# Reading a Nanobody Interface, Mutant by Mutant

The target is a DUF4304 domain-containing protein from the Parcubacteria group: MTFRINNLNYNLTELVRRLGYRPIGYTPQNELNCVRPLGGDYPRFHIYLKEDPRIITFNIHLDQKKPSYEGTAAHAGDYESDAVKQEVEWLKKVIYESA

The starting nanobody, numbered sequentially rather than by an antibody scheme: ELQLVESGGGLVQAGGSLTVSCAASGDIFGIGRMGWSRQAPGKERELVAEISDTGGTIYADTVKGRFTISRDNAKNTLYLQMNSLKPEDTAMYYCAALQLPRGRPSTYHWGQGTQVTVSG

Structure prediction before any mutation:
């Protein structure tokens, strides 16, 4: 699931840490890659942040199991579940209230 | 410091019901979400349910439709109502809270757990 916020000159790593997320690196497309574990290493929320001058784009999914090369990605792309929708609503609220 | 204390665990027959509670005390400011996880012997800790300060809920697929998470903000208490219990639900149940302090990174806090045992 994808949503956007206005870019108010955020420090992205500090923003995601306030949201309970841990940065784990950048993608080759220069997106900040972050996770929020739910009780153990998995399941976990996975977010990617793409920063543009006026907009920050979030892409969110829930990872049910640790990814591998093939055959184990069945739950890696759960973008539309109720859990993902609830997480997006919460993130928007927390970001808005911090601004 | 934020303190979390679970209670209400015990022995229950399969098909039965049980409510576990988690009382939050001390520095209770900025609790953005709370939840339950569980760990059975020899297994990894897993999500059971999570509830946000806006009332949004997340359930593990294994408990959806059987368990209900709720929080009473006036009492700073988290509840998990567990219905249609199965032997597979036997675990130590842990309360957790995500605290959002102003100007600092968020922090997770954990209780010591309460044992739920489902026989039959």
């Amino acid at each position: 699931m994808t949503f956007r916020i206005n870019n108010l000159n955020y420090n992205l790593t500090e923003l995601v840490r306030r949201l309970g997320y841990r940065p784990i690196g950048y993608t080759p497309q220069n997106e900040l890659n972050c996770v929020r574990p739910l009780g153990g290493d998995y399941p976990r929320f996975h977010i990617y942040l793409k920063e543009d001058p006026r907009i920050i784009t979030f892409n969110i999914h829930l990872d049910q199991k640790k990814p591998s090369y093939e055959g184990t990605a069945a739950h890696a792309g759960d973008y539309e579940s109720d859990a993902v929708k609830q997480e997006v609503e919460w993130l928007k609220k927390v970001i808005y209230e911090s601004a | 410091e934020l303190q979390l204390v679970e209670s209400g665990g015990g022995l229950v027959q399969a098909g039965g019901s049980l409510t576990v509670s988690c009382a939050a005390s001390g520095d209770i400011f900025g609790i953005g979400r709370m939840g339950w996880s569980r760990q059975a012997p020899g297994k990894e800790r897993e999500l059971v349910a999570e509830i946000s300060d806006t009332g949004g809920t997340i359930y593990a697929d294994t408990v959806k439709g059987r368990f209900t998470i709720s929080r009473d903000n006036a009492k700073n208490t988290l509840y998990l109502q567990m219905n249609s219990l199965k032997p597979e639900d036997t675990a130590m149940y842990y309360c957790a809270a995500l605290q959002l302090p102003r100007g600092r990174p968020s922090t997770y806090h954990w209780g010591q757990g309460t044992q739920v045992t489902v026989s039959g």

Every structure and binding change here is computed by a model, not measured.

## 1. Gly56→Tyr + Leu98→Thr

Does Gly56→Tyr + Leu98→Thr make this nanobody a better or a worse binder? A worse one, by prediction. Originally, binder Gly56 grazes target Gln86, and binder Leu98 rests against target Gly20. The mutant cannot be placed reliably on the target, and neither mutation can be singled out. The starting design remains the current lead.

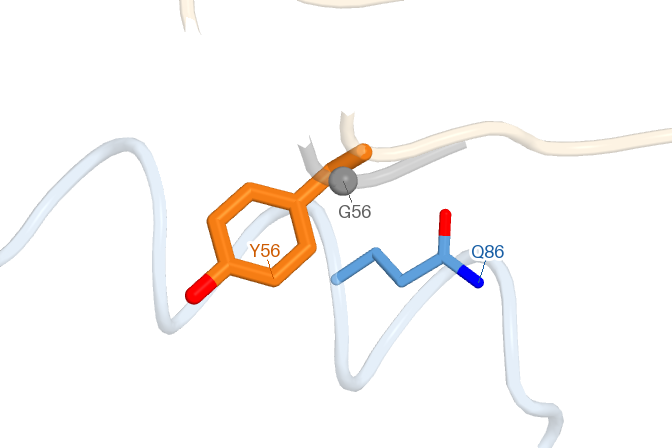
Gly56→Tyr beside target Gln86, with the old side chain gray, the new one orange and target residues blue. In every panel, a dashed line is a polar contact in that particular model; the text counts only contacts that most of the models share.

## 2. Ile58→Asp

What happens to binding in the Ile58→Asp mutant? It is predicted to fall steeply. In the binder's CDR2 loop, Ile58 nestles against target Phe45 and Ala83. Aspartate yields no dependable pose, plausibly because burying a charge against these nonpolar residues is costly.

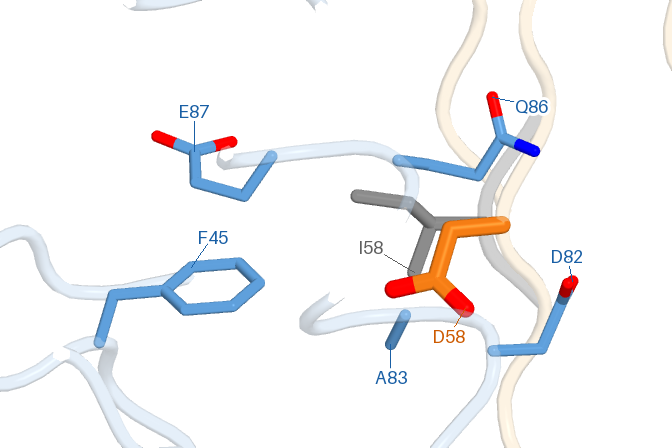
Ile58→Asp laid onto the earlier pose, with target Phe45, Asp82, Ala83, Gln86 and Glu87.

## 3. Phe29→Ser + Gly56→Phe

Is Phe29→Ser + Gly56→Phe a good idea or a bad one? Neither, really: predicted binding holds steady, and the current lead stays. Binder position 29 has no lasting target contact with either side chain. The new Phe56 leans on target Gln86, while binder Ser52 loses touch with target Trp90, so gain and loss may cancel.

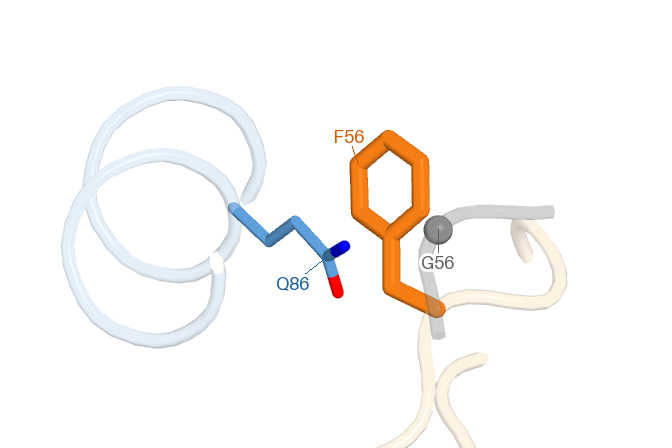
Gly56→Phe beside target Gln86.

## 4. Leu100→Val + Ser106→Ala

What is the binding outcome of Leu100→Val + Ser106→Ala? No meaningful shift is predicted, so neither is kept. In the binder's CDR3, Val100 meets target Trp90 as leucine does. Ala106 lacks serine's hydroxyl but still hydrogen-bonds to the backbone of target Arg17, using its own backbone. New contacts from binder Lys64, Arg102 and Tyr108 bring no evident benefit.

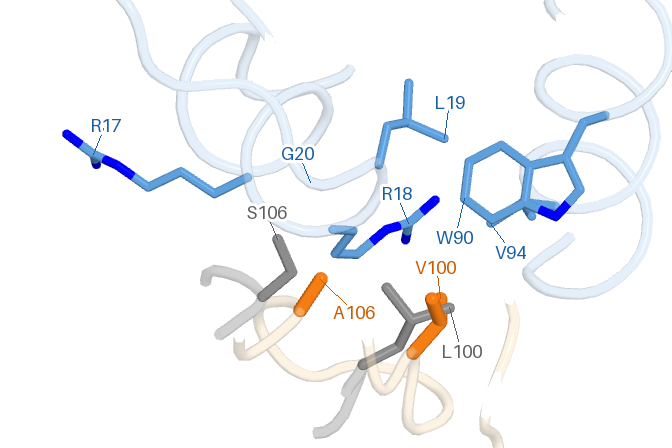
Leu100→Val + Ser106→Ala with target Arg17 through Gly20, Trp90 and Val94.

## 5. Ile58→Asn

Would you expect Ile58→Asn to loosen the binder's hold? Yes, the modelled hold loosens. Isoleucine's packing against target Phe45 and Ala83 gives way to an uncertain pose. Neutral asparagine costs less than aspartate, suggesting that this patch disfavors polarity, and negative charge especially.

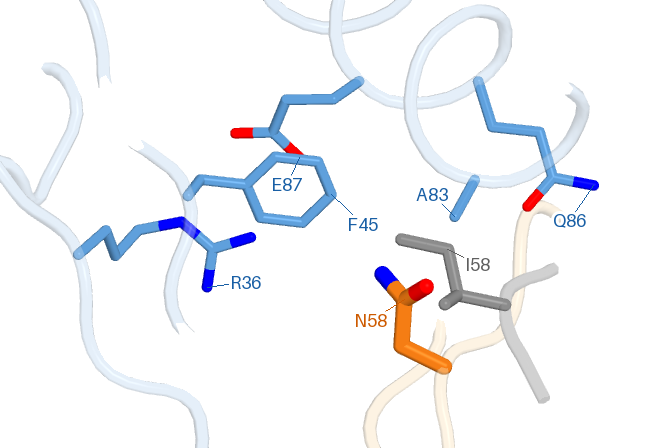
Ile58→Asn with target Arg36, Phe45, Ala83, Gln86 and Glu87.

## 6. Leu100→Val

Does Leu100→Val alone make a better or a worse binder? Neither; it is predicted to stay comparable and is not retained. Valine preserves the contact with target Trp90, while binder Ser106 shifts its hydrogen bond from the backbone of target Arg17 to that of Arg18. Comparison with mutant 4 implies that Ser106→Ala changes little there.

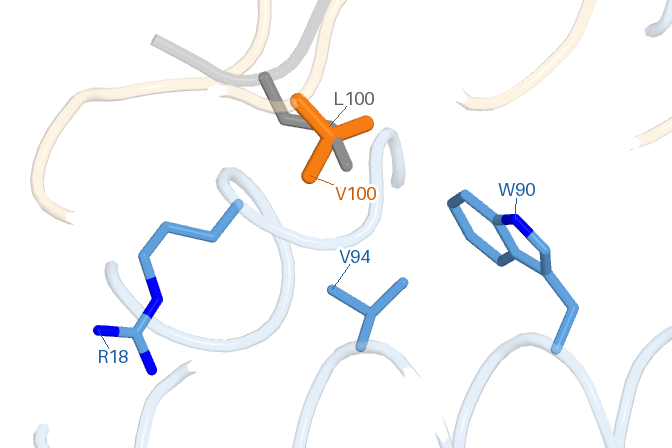
Leu100→Val with target Arg18, Trp90 and Val94.

## 7. Arg33→Asp + Ile58→Trp

What happens to binding with Arg33→Asp + Ile58→Trp? It is expected to drop sharply, and no convincing pose emerges. Binder Arg33 forms a salt bridge with target Glu87, which aspartate would probably repel. Tryptophan may also be too bulky for isoleucine's place against target Phe45 and Ala83. Either could be responsible.

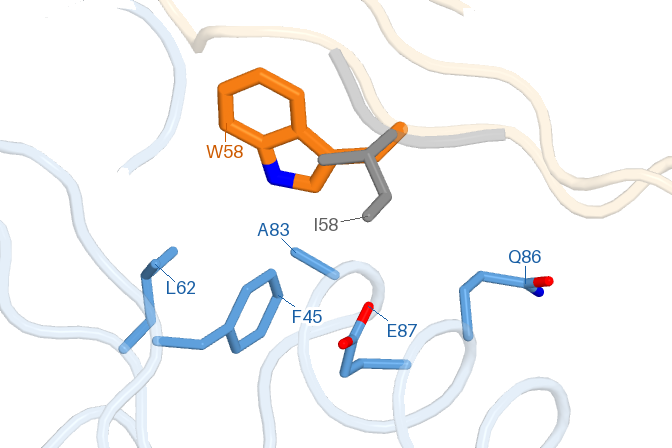
Ile58→Trp laid onto the earlier pose, with target Phe45, Leu62, Ala83, Gln86 and Glu87.

## 8. Asp53→Arg + Ile58→Val

Asp53→Arg + Ile58→Val: good idea or bad? Bad, as computed binding plunges. Binder Asp53 hydrogen-bonds to target Trp90 and pairs with target Lys93, so arginine would bring like charges together. Valine offers less surface to target Phe45 and Ala83. Without a trustworthy pose, both explanations remain tentative.

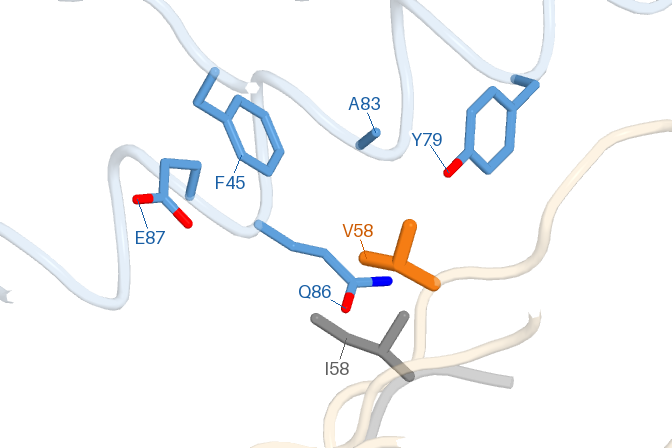
Ile58→Val with target Phe45, Tyr79, Ala83, Gln86 and Glu87.

## 9. Arg33→Lys

Would you expect Arg33→Lys to loosen the hold? No, the predicted hold tightens greatly, and this mutant becomes the current lead. Like arginine, this CDR1 lysine forms a salt bridge with target Glu87, lies against target Trp90 and sits near the positive target Arg36. Such similar contacts do not explain the gain, though lysine's smaller charged group may fit more comfortably there.

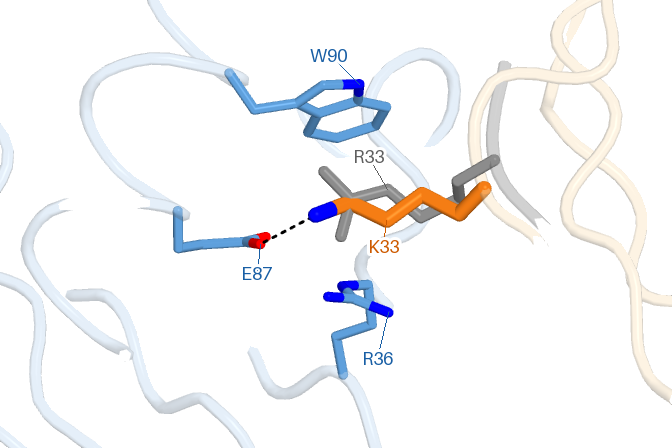
Arg33→Lys with target Arg36, Glu87 and Trp90.

## 10. Gly32→Pro

What is the binding outcome of Gly32→Pro? A large predicted reduction. Binder Gly32 hydrogen-bonds through its backbone to target Trp90, whereas proline merely presses against it. Binder Asp53 also loses its bond to that tryptophan, and binder Leu100 leaves it for target Arg18. Proline's rigid ring probably distorts the fit.

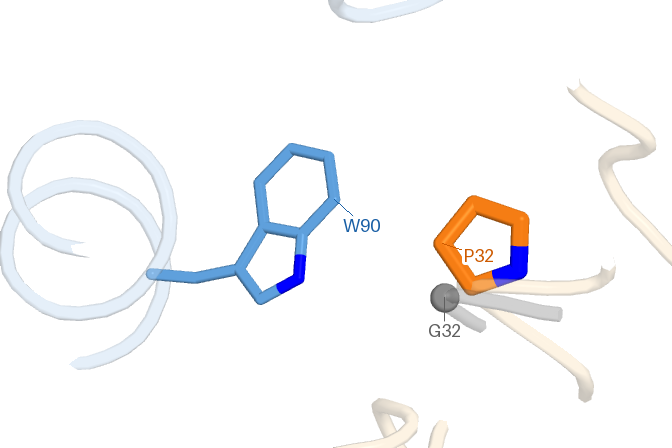
Gly32→Pro beside target Trp90.

## 11. Ser106→Trp + Tyr108→Asp

Does Ser106→Trp + Tyr108→Asp give a better or a worse binder? A much worse one, the model predicts. In the current lead, Ser106 hydrogen-bonds to the target backbone at Arg17 and Gly20, and binder Tyr108 bonds to target Arg36. Trp106 only rests on target Gly20, and Asp108 finds no consistent partner. The lost hydrogen bonds probably matter, but their shares are unknown.

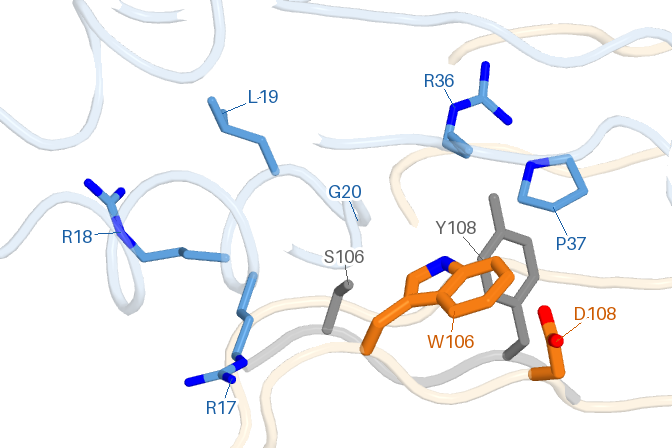
Ser106→Trp + Tyr108→Asp with target Arg17 through Gly20, Arg36 and Pro37.

## 12. Thr54→Asp + Thr107→Val

What happens to binding with Thr54→Asp + Thr107→Val? It is predicted to rise, and both mutations join the current lead. Binder Thr54 lies against target Lys93, while Asp54 only brushes target Glu89, Trp90 and Lys93. Binder position 107 has no stable contact before or after. Attraction to the lysine might help, but the contacts leave the gain unexplained and neither mutation is tested alone.

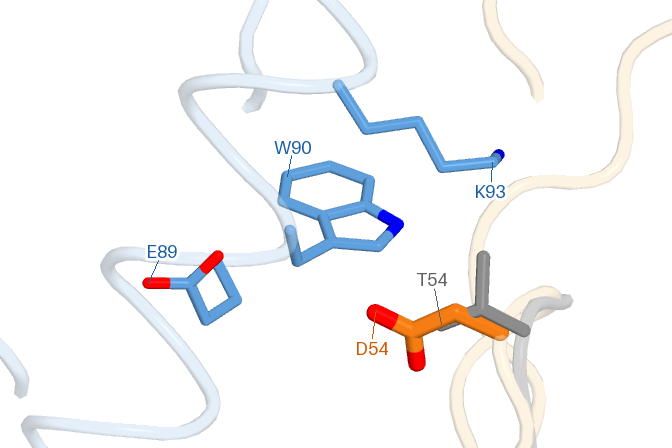
Thr54→Asp with target Glu89, Trp90 and Lys93.

## 13. Asp53→Gln + Arg104→Gln

Is Asp53→Gln + Arg104→Gln a good idea for binding? No, predicted affinity drops heavily. Binder Gln53 keeps the hydrogen bond to target Trp90 but loses the salt bridge to target Lys93. Binder Asp54 takes over that bridge, apparently without compensating. Binder position 104 skims target Arg18 either way.

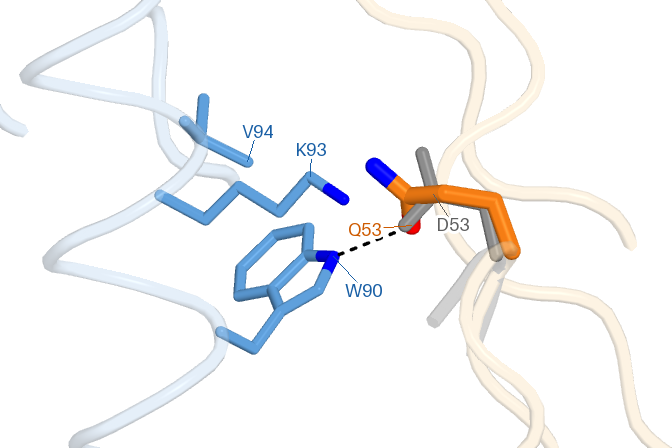
Asp53→Gln with target Trp90, Lys93 and Val94.

## 14. Asp53→Gln + Arg104→Ile

What is the outcome of Asp53→Gln + Arg104→Ile? Another large reduction in computed binding. Again the bond to target Trp90 survives, the bridge to target Lys93 disappears, and contact with target Arg18 stays marginal. The shared loss points toward the charge of binder Asp53, although both mutants also remove Arg104.

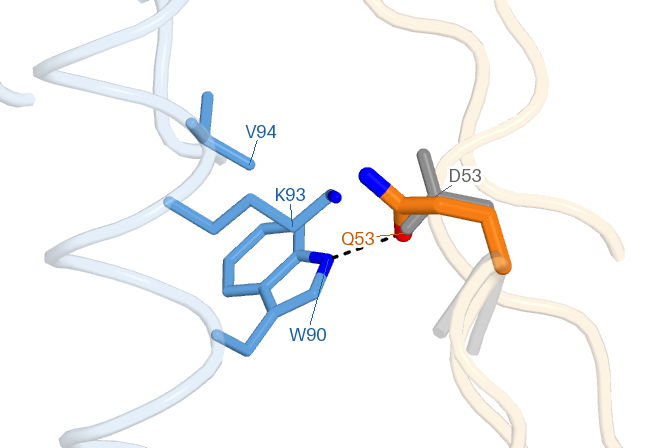
Asp53→Gln in this mutant, beside target Trp90, Lys93 and Val94.

## 15. Ser52→Thr + Gly103→Ser

Would you expect Ser52→Thr + Gly103→Ser to loosen the hold? Yes, severely, in the model. Binder Thr52 still touches target Trp90, but binder Gly32 and Asp53 lose their hydrogen bonds to it. In CDR3, Ser103 loses glycine's faint contact with target Arg18, and Ser106 switches a bond from target Gly20 to Arg18. Threonine's extra methyl may crowd the tryptophan, or replacing glycine may reshape the loop.

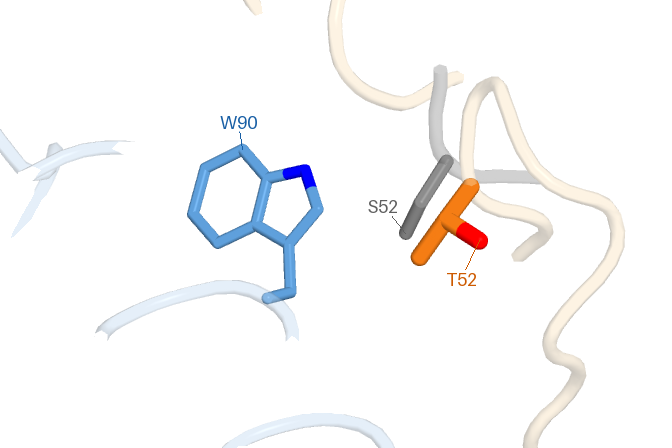
Ser52→Thr beside target Trp90.

## 16. Gly103→Tyr

Does Gly103→Tyr make a better or a worse binder? A far worse one, by prediction. Glycine only grazes target Arg18, and tyrosine makes no lasting contact, which hardly explains such a loss. CDR3 may need a backbone shape that favors glycine, an idea that also fits mutant 15.

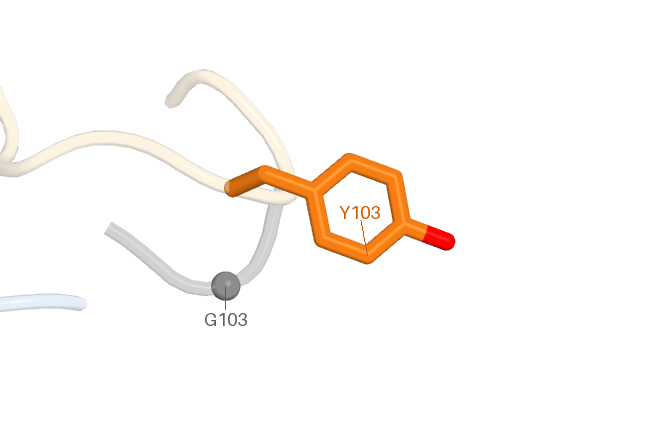
Gly103→Tyr, with the old binder laid onto the new pose and no target residue close enough to draw.

## 17. Gly32→Phe + Gly56→Gln

What happens to binding with Gly32→Phe + Gly56→Gln? It is expected to fall a long way. Binder Gly32's backbone bond to target Trp90 and Gly56's light touch on target Gln86 give way to an unreliable pose. Mutants 3 and 10 suggest that position 32 is the less tolerant, though this pair cannot settle it.

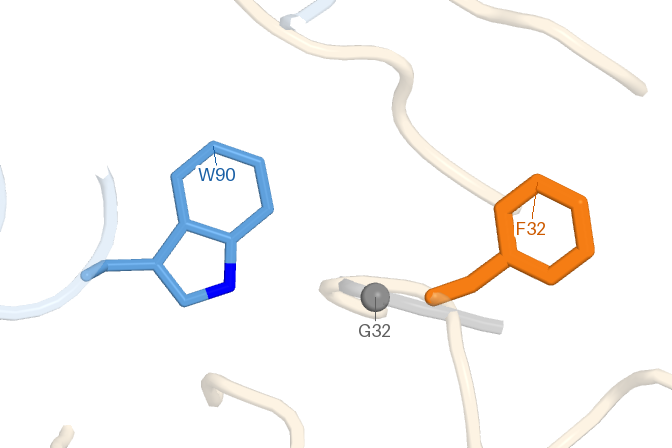
Gly32→Phe laid onto the earlier pose, beside target Trp90.

## 18. Thr57→Tyr + Ser106→Ala

Thr57→Tyr + Ser106→Ala: good idea or bad? Good; predicted affinity rises, and both are kept. Binder Tyr57 preserves threonine's backbone bond to target Gln86. Binder Ala106 keeps the backbone-to-backbone bond with target Arg17 while giving up serine's other hydrogen bonds. Elsewhere, binder Arg45 bonds to the backbone of target Gly39, and binder Asp54 settles against target Trp90 and Lys93. That closer seating may explain the gain, which neither mutation can claim alone.

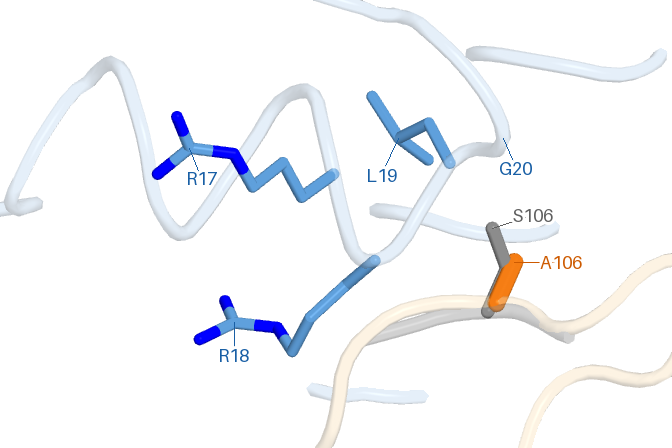
Ser106→Ala with target Arg17, Arg18, Leu19 and Gly20.

## What does this target want from a binder?

The highest-ranked design carries Arg33→Lys + Thr54→Asp + Thr57→Tyr + Ser106→Ala + Thr107→Val and is predicted to bind far better than the start.

Its sequence is: ELQLVESGGGLVQAGGSLTVSCAASGDIFGIGKMGWSRQAPGKERELVAEISDDGGYIYADTVKGRFTISRDNAKNTLYLQMNSLKPEDTAMYYCAALQLPRGRPAVYHWGQGTQVTVSG

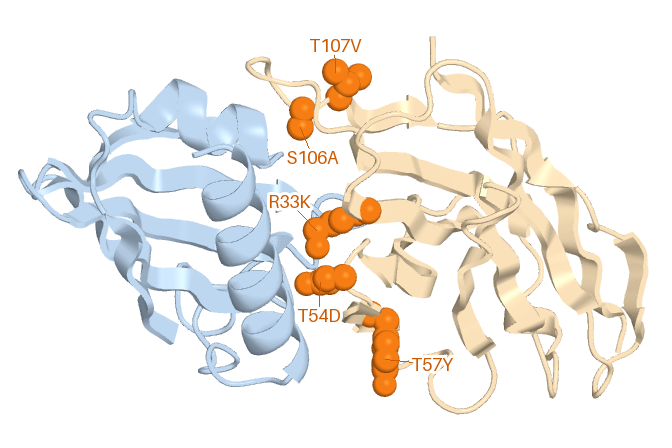
The whole final complex, with the target pale blue, the binder pale orange and side chains that differ from the start as orange spheres.

The predictions favor a binder that closely surrounds Trp90 on the target's helix. Binder Gly32 and Asp53 supply hydrogen bonds, while small Ser52 and an aliphatic residue at 100, leucine or valine, supply packing.

Around that center they favor matched charges. Binder Lys33 pairs with target Glu87 and strongly outranks arginine, binder Asp53 pairs with target Lys93, and binder Glu50, never varied here, pairs with target Arg36.

Farther out, they favor nonpolar binder Ile58 against target Ala83, a small binder residue at 106 whose backbone reaches target Arg17, and probably binder Tyr108 bonded to target Arg36.

They disfavor aspartate or asparagine at binder position 58 and replacing Gly32 or Gly103. On the less certain evidence of paired mutations, they also disfavor removing the negative charge at 53, placing one at 33 or 108, and adding bulk at 52 or 106.